The target is mRNA interferase.

Target sequence: MAQGEVWWADLPPPAGSGPGFRRPVVVVQGDALNRSRLATAVCVPLTSNLRWADAPGNVLLTSRTTGLPKDSVANTSQIVALDRARLDECVAKPPRAKVDLLLWGVDVVLGR

Starting nanobody, numbered sequentially along the chain: EVQLVESGGGVVQPGGSLRLSCAASGFMSRLNILYWYRQAAGIERELIASIDLDLDTSYVDSVKGRFTISRDNSENTMYLQMNSLRAEDTGLYYCAAQRFGRRGGRRRSFNYWGQGTLVTVSS

Co-folded model of the target and the binder:
């Protein structure tokens, strides 16, 4: 697992009693933490609902970039820590320039 | 500030073609991603196509294979080539852009919108 990798993940249900759901995520935590024994990974979920592309901090990533079947928006305001066991399948690692845009979007959300 | 100005809208028969242009004030190479949106009467504005600095493109399913987005950073212009037009393509077409930059030492995203150009597809 490395920073910038796209993974399929089993997300817990939103606050409420619904079933969990499978969604692609991008690992955004630094590789020092990825090489550590830390049991969680900080991720940004991806959505195929492109209507969110212009929200502050969000980044549109094409299917070519992510290796996913559909174009996606990185929904940076929904950044989440997941148990590493929830990361199921690595899909791809986007080019560094795209990962840097996503990290810029995270900084927008954090006000940095 | 960046200003975006669309042109090329008009009336066209079904099956026809139009090419929309979006001219940017300032350097288009500083705009990380460019968009075309459209808005039909009584409907929420929808993203239809995007292109980034690496020329990676995205399209909604309803326009794939018929519309082509492109950008020419040397001319500070983005284009939308629209072929095989249908009545449901009628609407007001907007160009939009997102720039990642800094304000007060902090990382920001800046969004810019044009005023729109009308496309009417009628028999």
């Amino acid at each position: 697992m490395a920073q910038g990798e796209v993974w399929w993940a089993d997300l817990p249900p939103p606050a409420g009693s619904g079933p969990g759901f499978r969604r692609p995520v991008v690992v955004v935590q630094g590789d020092a933490l990825n090489r550590s024994r830390l049991a969680t990974a900080v991720c940004v979920p991806l959505t195929s609902n492109l209507r969110w592309a212009d929200a502050p901090g969000n980044v549109l990533l094409t299917s070519r970039t992510t290796g996913l079947p559909k174009d996606s928006v990185a929904n940076t305001s929904q950044i989440v820590a997941l148990d590493r066991a929830r990361l199921d399948e690595c899909v791809a690692k986007p080019p560094r320039a795209k990962v840097d845009l996503l990290l810029w979007g995270v900084d927008v959300v954090l006000g940095r | 500030e960046v200003q975006l100005v669309e042109s090329g809208g008009g009336v066209v028969q079904p099956g026809g073609s139009l090419r929309l242009s979006c001219a940017a004030s300032g350097f288009m190479s500083r705009l990380n991603i460019l968009y075309w949106y459209r808005q039909a009467a009584g409907i929420e504005r929808e993203l239809i196509a995007s292109i980034d600095l690496d020329l990676d493109t995205s399209y909604v399913d309803s326009v794939k294979g018929r519309f082509t987005i492109s950008r020419d950073n040397s001319e500070n212009t983005m284009y939308l080539q629209m072929n095989s037009l249908r009545a449901e393509d009628t609407g007001l077409y907007y160009c939009a852009a997102q720039r990642f930059g800094r304000r007060g030492g902090r990382r920001r995203s800046f969004n810019y919108w044009g005023q729109g150009t009308l496309v009417t597809v009628s028999s």

All structures and outcomes here are computed rather than measured, and real binding may differ.

As a result of glutamate in place of the binder's Tyr35, in CDR1, predicted affinity falls sharply. The tyrosine hydrogen-bonds to the backbone of target Ala53, whereas the glutamate variant cannot be placed reliably on the target. A shorter, charged side chain probably cannot stand in for a ring that holds a hydroxyl against the target's backbone. The starting design remains the running best.

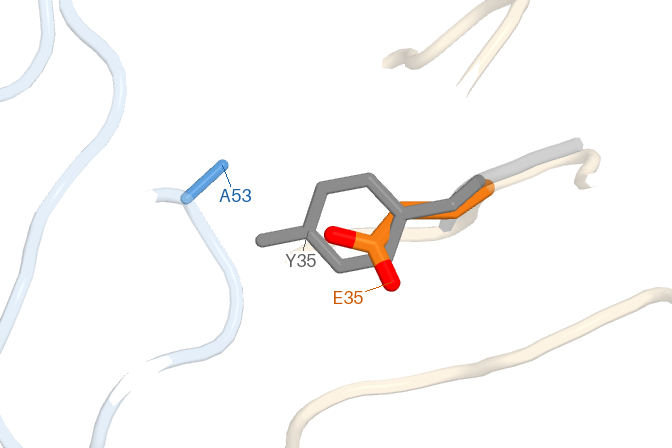
Glutamate in place of binder Tyr35 beside target Ala53, with the old side chain in gray, the new one in orange and the target in blue. Dashes in these pictures mark polar contacts in a single prediction; the text counts only contacts that most of the models share.

Valine in place of Thr57, in CDR2, makes predicted binding about the same. The threonine only grazes target Thr62 and Asp71, and the valine grazes Thr62. Trading a hydroxyl for a methyl seems to matter little at the fringe of the interface, and the swap is not kept.

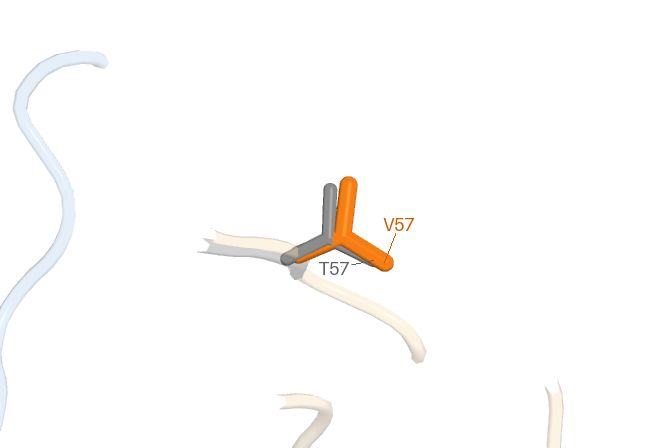
Valine in place of binder Thr57, with no target residue near enough to draw.

When lysine is put in place of Arg107, in CDR3, the modelled hold on the target strengthens. Both side chains lie against target Trp104 and Asp107 and form a salt bridge with that aspartate. A long aliphatic stem with a positive tip suits an aromatic ring next to an acid, but the contacts do not explain why lysine does better. This variant becomes the running best.

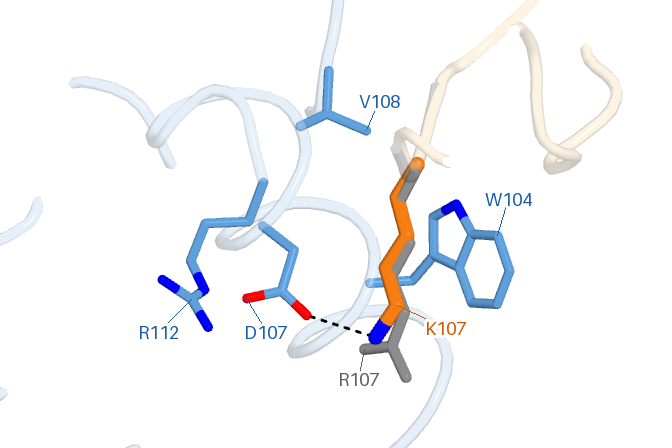
Lysine in place of binder Arg107, with target Trp104, Asp107, Val108 and Arg112.

The variant with leucine in place of Thr57 is classed as neutral for predicted affinity. Old and new side chains alike only brush target Thr62. Next door, binder Asp56 picks up a salt bridge with target Lys98, with no evident net benefit. The running best keeps its threonine.

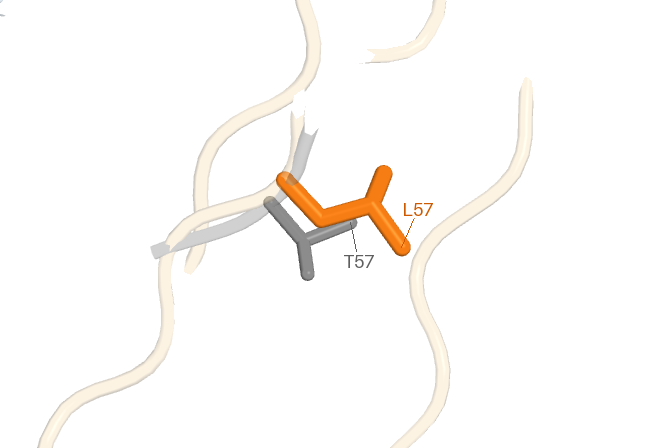
Leucine in place of binder Thr57, with no target residue within drawing distance.

Here is the prediction for tyrosine in place of Lys107: binding is far down. The tyrosine still rests on target Trp104 and Asp107, and it adds packing and a backbone-to-backbone hydrogen bond with target Arg112. However, the salt bridge is gone, and target Trp104 loses both its packing with binder Arg102 and its hydrogen bond to the backbone of binder Arg108. The new contacts apparently cannot repay the lost charge and the disturbance to the loop, so Lys107 stays.

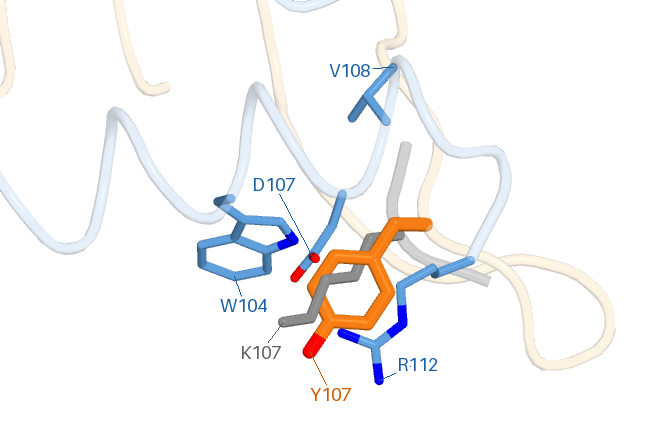
Tyrosine in place of binder Lys107, with target Trp104, Asp107, Val108 and Arg112.

For proline in place of Lys107, the call is much worse predicted binding. Where lysine lies along target Trp104 and pairs with target Asp107, proline leaves the binder without a dependable bound position. It has neither the charge nor the reach, and its ring restricts the backbone, any of which could unsettle CDR3. The swap is dropped.

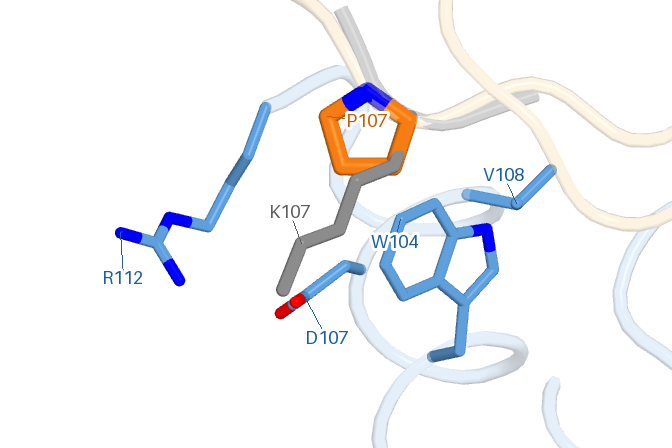
Proline in place of binder Lys107, with target Trp104, Asp107, Val108 and Arg112.

As a result of glutamate in place of Phe100, in CDR3, expected affinity drops steeply. The phenylalanine sits in a hydrophobic patch formed by target Val59, Leu101 and Trp104, and with glutamate no convincing complex emerges. Burying a carboxylate among nonpolar side chains is costly, which likely compounds the loss of the ring. The running best is unchanged.

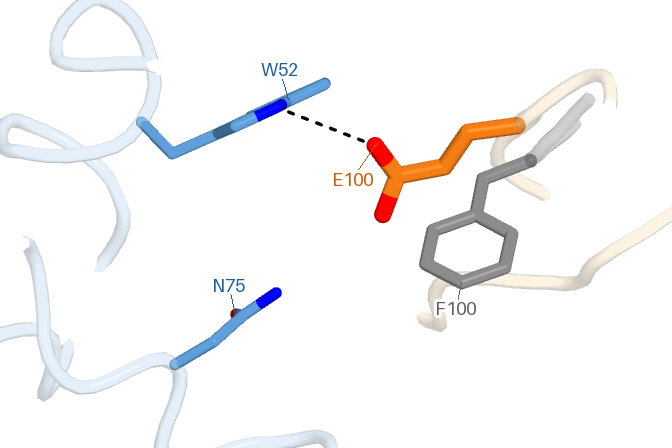
Glutamate in place of binder Phe100, with the old binder laid onto the new pose and target Trp52 and Asn75 drawn.

Valine in place of Tyr35 makes computed binding far weaker. In the running best, the tyrosine presses against target Ala53 as well as hydrogen-bonding to its backbone. With valine, the binder's placement becomes uncertain. Since an acid and a small hydrophobe both fare badly here, the position seems to need tyrosine's length, ring or hydroxyl, and Tyr35 is retained.

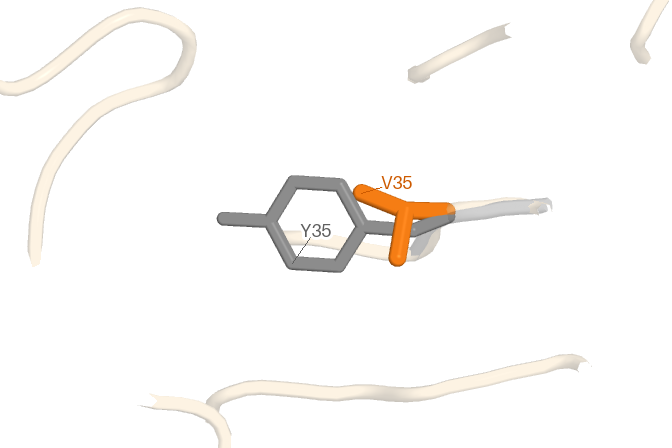
Valine in place of binder Tyr35, with the old binder overlaid on the new pose and no target residue close enough to show.

When glycine is put in place of Ser109, in CDR3, binding is expected to weaken greatly. The serine hydrogen-bonds to the backbone of target Gly57, while the glycine variant has no well-defined way of sitting on the target. Glycine removes the hydroxyl and frees the backbone, so the loop may lose both a tether and some of its shape. Serine stays in the running best.

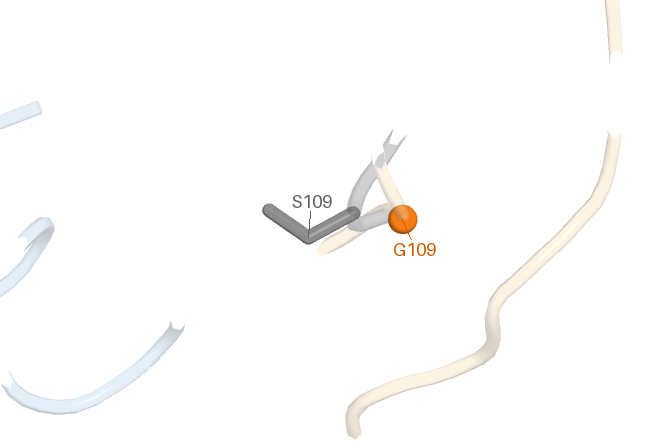
Glycine in place of binder Ser109, with the old binder superimposed on the new pose and no target residue near enough to draw.

The variant with isoleucine in place of Phe100 is predicted to be strongly affinity-reducing. The phenylalanine's seat on target Val59, Leu101 and Trp104 gives way to an arrangement too uncertain to interpret. Isoleucine is also nonpolar, which suggests that this patch calls for a broad, flat ring as well as hydrophobicity. The swap is discarded.

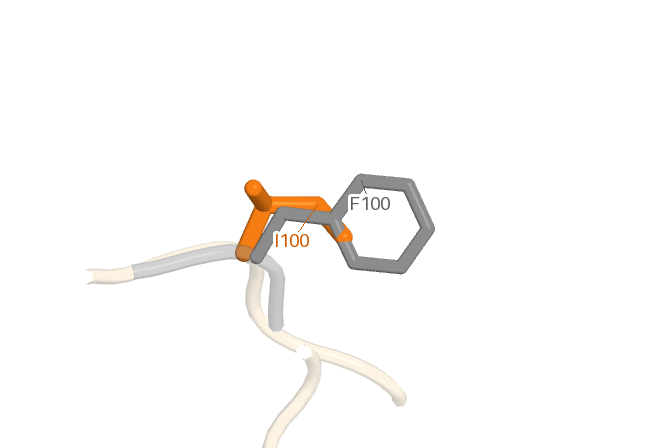
Isoleucine in place of binder Phe100, with the old binder laid onto the new pose and no target residue within drawing distance.

Here is the call for isoleucine in place of Lys107: modelled binding is far down. Lysine's packing on target Trp104 and salt bridge with target Asp107 have no trustworthy counterpart, because the complex itself is in doubt. Tyrosine, proline and isoleucine differ widely in shape, yet all lack a positive charge, which points to the salt bridge as the likely requirement. Lys107 is carried forward.

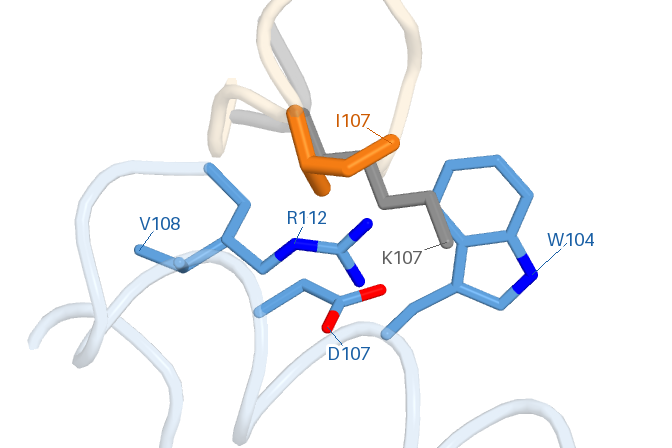
Isoleucine in place of binder Lys107, with target Trp104, Asp107, Val108 and Arg112.

For phenylalanine in place of Ile33, in CDR1, the call is better predicted binding. Isoleucine touches target Leu60, while the larger ring also reaches target Val59 and Leu101, in the patch that binder Phe100 occupies. Elsewhere, binder Asp56 gains a salt bridge with target Lys98, binder Ser58 settles against target Leu60, and Phe100 meets target Gly57, although the backbone of binder Arg108 loses its hydrogen bond to target Trp104. Fuller coverage of the nonpolar surface plausibly explains the gain, and this variant becomes the running best.

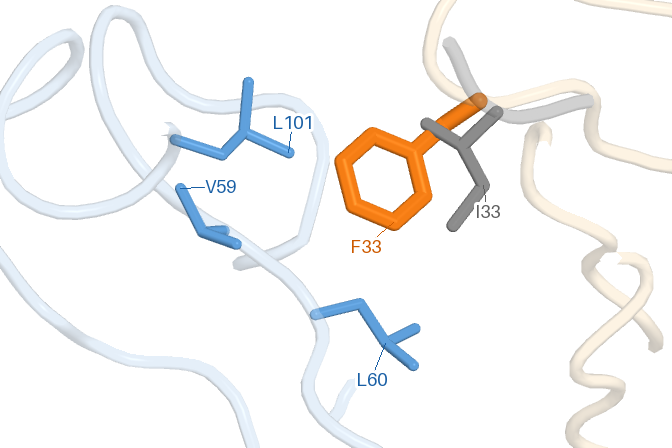
Phenylalanine in place of binder Ile33, with target Val59, Leu60 and Leu101.

As a result of tyrosine in place of Phe100, computed affinity decreases. The ring keeps its contact with target Val59, Leu101 and Trp104 but no longer lies against target Gly57 and Gly105. The tyrosine hydrogen-bonds to the backbone of target Asn58, while binder Gln98 loses its own bond to that residue. The added hydroxyl thus appears to trade one hydrogen bond for another at the price of a looser fit, and Phe100 stays.

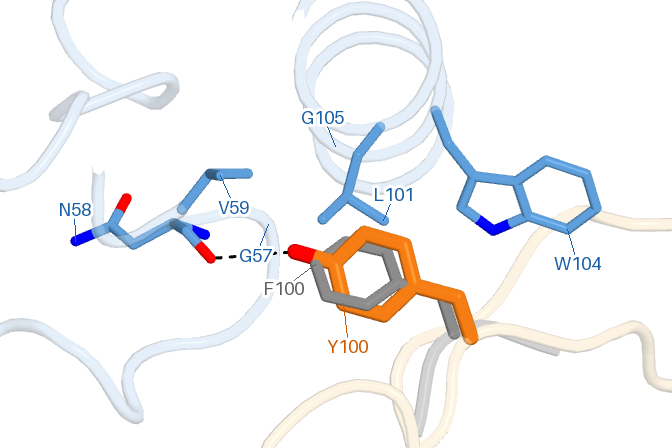
Tyrosine in place of binder Phe100, with target Gly57, Asn58, Val59, Leu101, Trp104 and Gly105.

Valine in place of Phe33 makes predicted binding weaker. Phenylalanine spans target Val59, Leu60 and Leu101, whereas valine makes no lasting contact with the target. The backbone of binder Arg108 regains its hydrogen bond to target Trp104, but binder Phe100 comes away from target Gly57. Valine is probably too short to reach the patch, and the running best keeps Phe33.

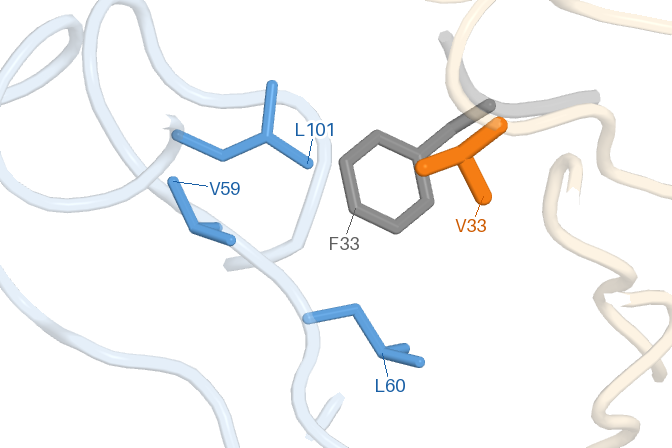
Valine in place of binder Phe33, with target Val59, Leu60 and Leu101.

When lysine in place of Gln98 and valine in place of Arg108 are applied together in CDR3, binding is expected to strengthen. The glutamine hydrogen-bonds to the backbone of target Asn58. The lysine bonds to the backbones of target Ala53, Ala55 and Asn58 and leans on target Asp54, a setting that suits an ammonium group able to donate to several carbonyls. At binder position 108, arginine and valine alike only skim target Trp104 and Val108.

Elsewhere, binder Tyr37 gains packing on target Asp54 and binder Phe100 on target Val108, while binder Tyr35 loses its packing on target Ala53. The lysine's bonds are a plausible contributor, but neither swap is tested alone, so the gain belongs to the pair. Both enter the running best.

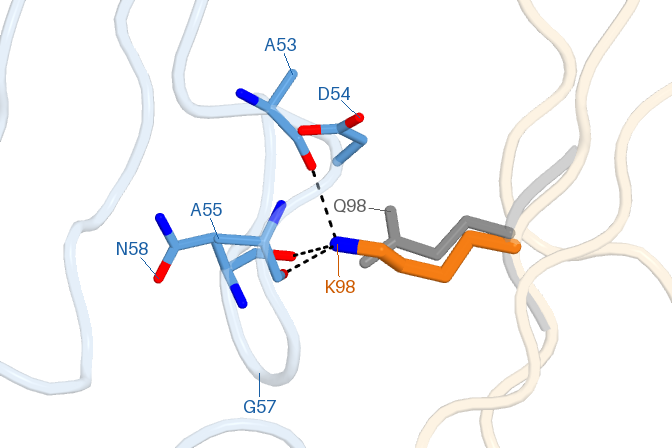
Lysine in place of binder Gln98, with target Ala53, Asp54, Ala55, Gly57 and Asn58.

The variant with asparagine in place of binder Ser58, in CDR2, and methionine in place of binder Lys98 is predicted to be strongly affinity-reducing. Like serine, the asparagine touches target Leu60 and Asp71 and hydrogen-bonds to the latter. The methionine still rests on target Asp54 but makes none of lysine's bonds to the target's backbone. New packing of binder Tyr35 on target Leu60 and binder Asp56 on target Thr62 does not compensate. The missing hydrogen bonds may explain the fall, though a cost from the asparagine cannot be excluded. Neither swap is kept.

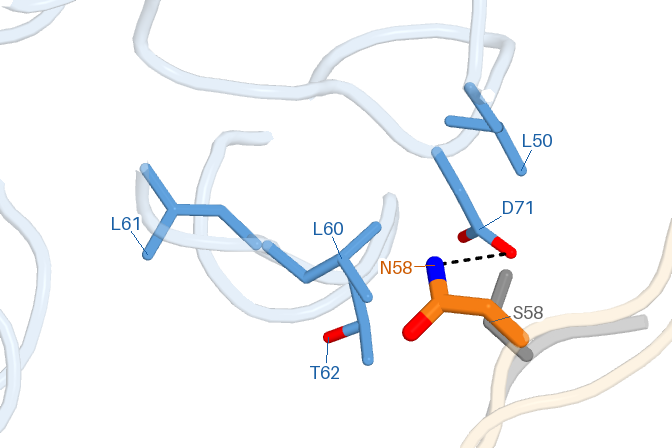
Asparagine in place of binder Ser58, with target Leu50, Leu60, Leu61, Thr62 and Asp71.

The best design overall carries phenylalanine in place of Ile33, lysine in place of Gln98, lysine in place of Arg107 and valine in place of Arg108. It is predicted to bind far better than the starting nanobody, and its interface is modelled with confidence.

Final sequence: EVQLVESGGGVVQPGGSLRLSCAASGFMSRLNFLYWYRQAAGIERELIASIDLDLDTSYVDSVKGRFTISRDNSENTMYLQMNSLRAEDTGLYYCAAKRFGRRGGRKVSFNYWGQGTLVTVSS

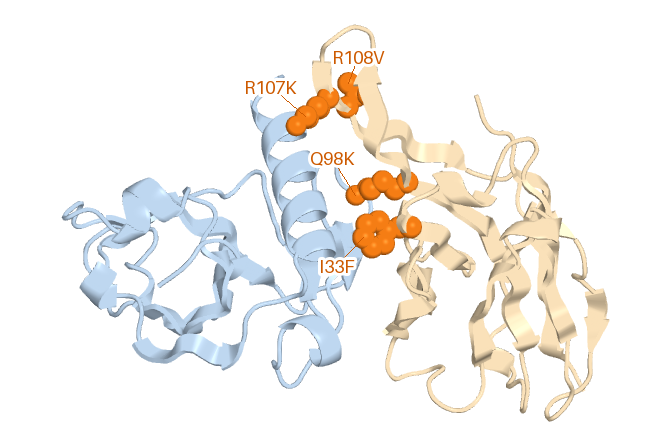
The whole final complex, with the target in pale blue, the binder in pale orange and the side chains that differ from the start as orange spheres.

Against this target, the predictions favor an aromatic center, with phenylalanines at binder positions 33 and 100 together covering target Val59, Leu60, Leu101 and Trp104. Beside it, they favor a long, positive side chain at binder position 107, preferably lysine, to pair with target Asp107. They also favor lysine at binder position 98, bonding to the target's backbone at Ala53, Ala55 and Asn58, at least in company with binder Val108. Acidic binder residues complete the modelled interface, though no swap tests them: Asp52, Asp54 and Asp56 pair with target Lys98, and Glu44 with target Arg51.

On the binder, the predictions support keeping Tyr35 and Ser109, while position 57 accepts valine or leucine to little effect. They disfavor a small side chain at 33, an uncharged one at 107, an acidic, branched or hydroxyl-bearing replacement at 100, and the combination of asparagine at 58 with methionine at 98.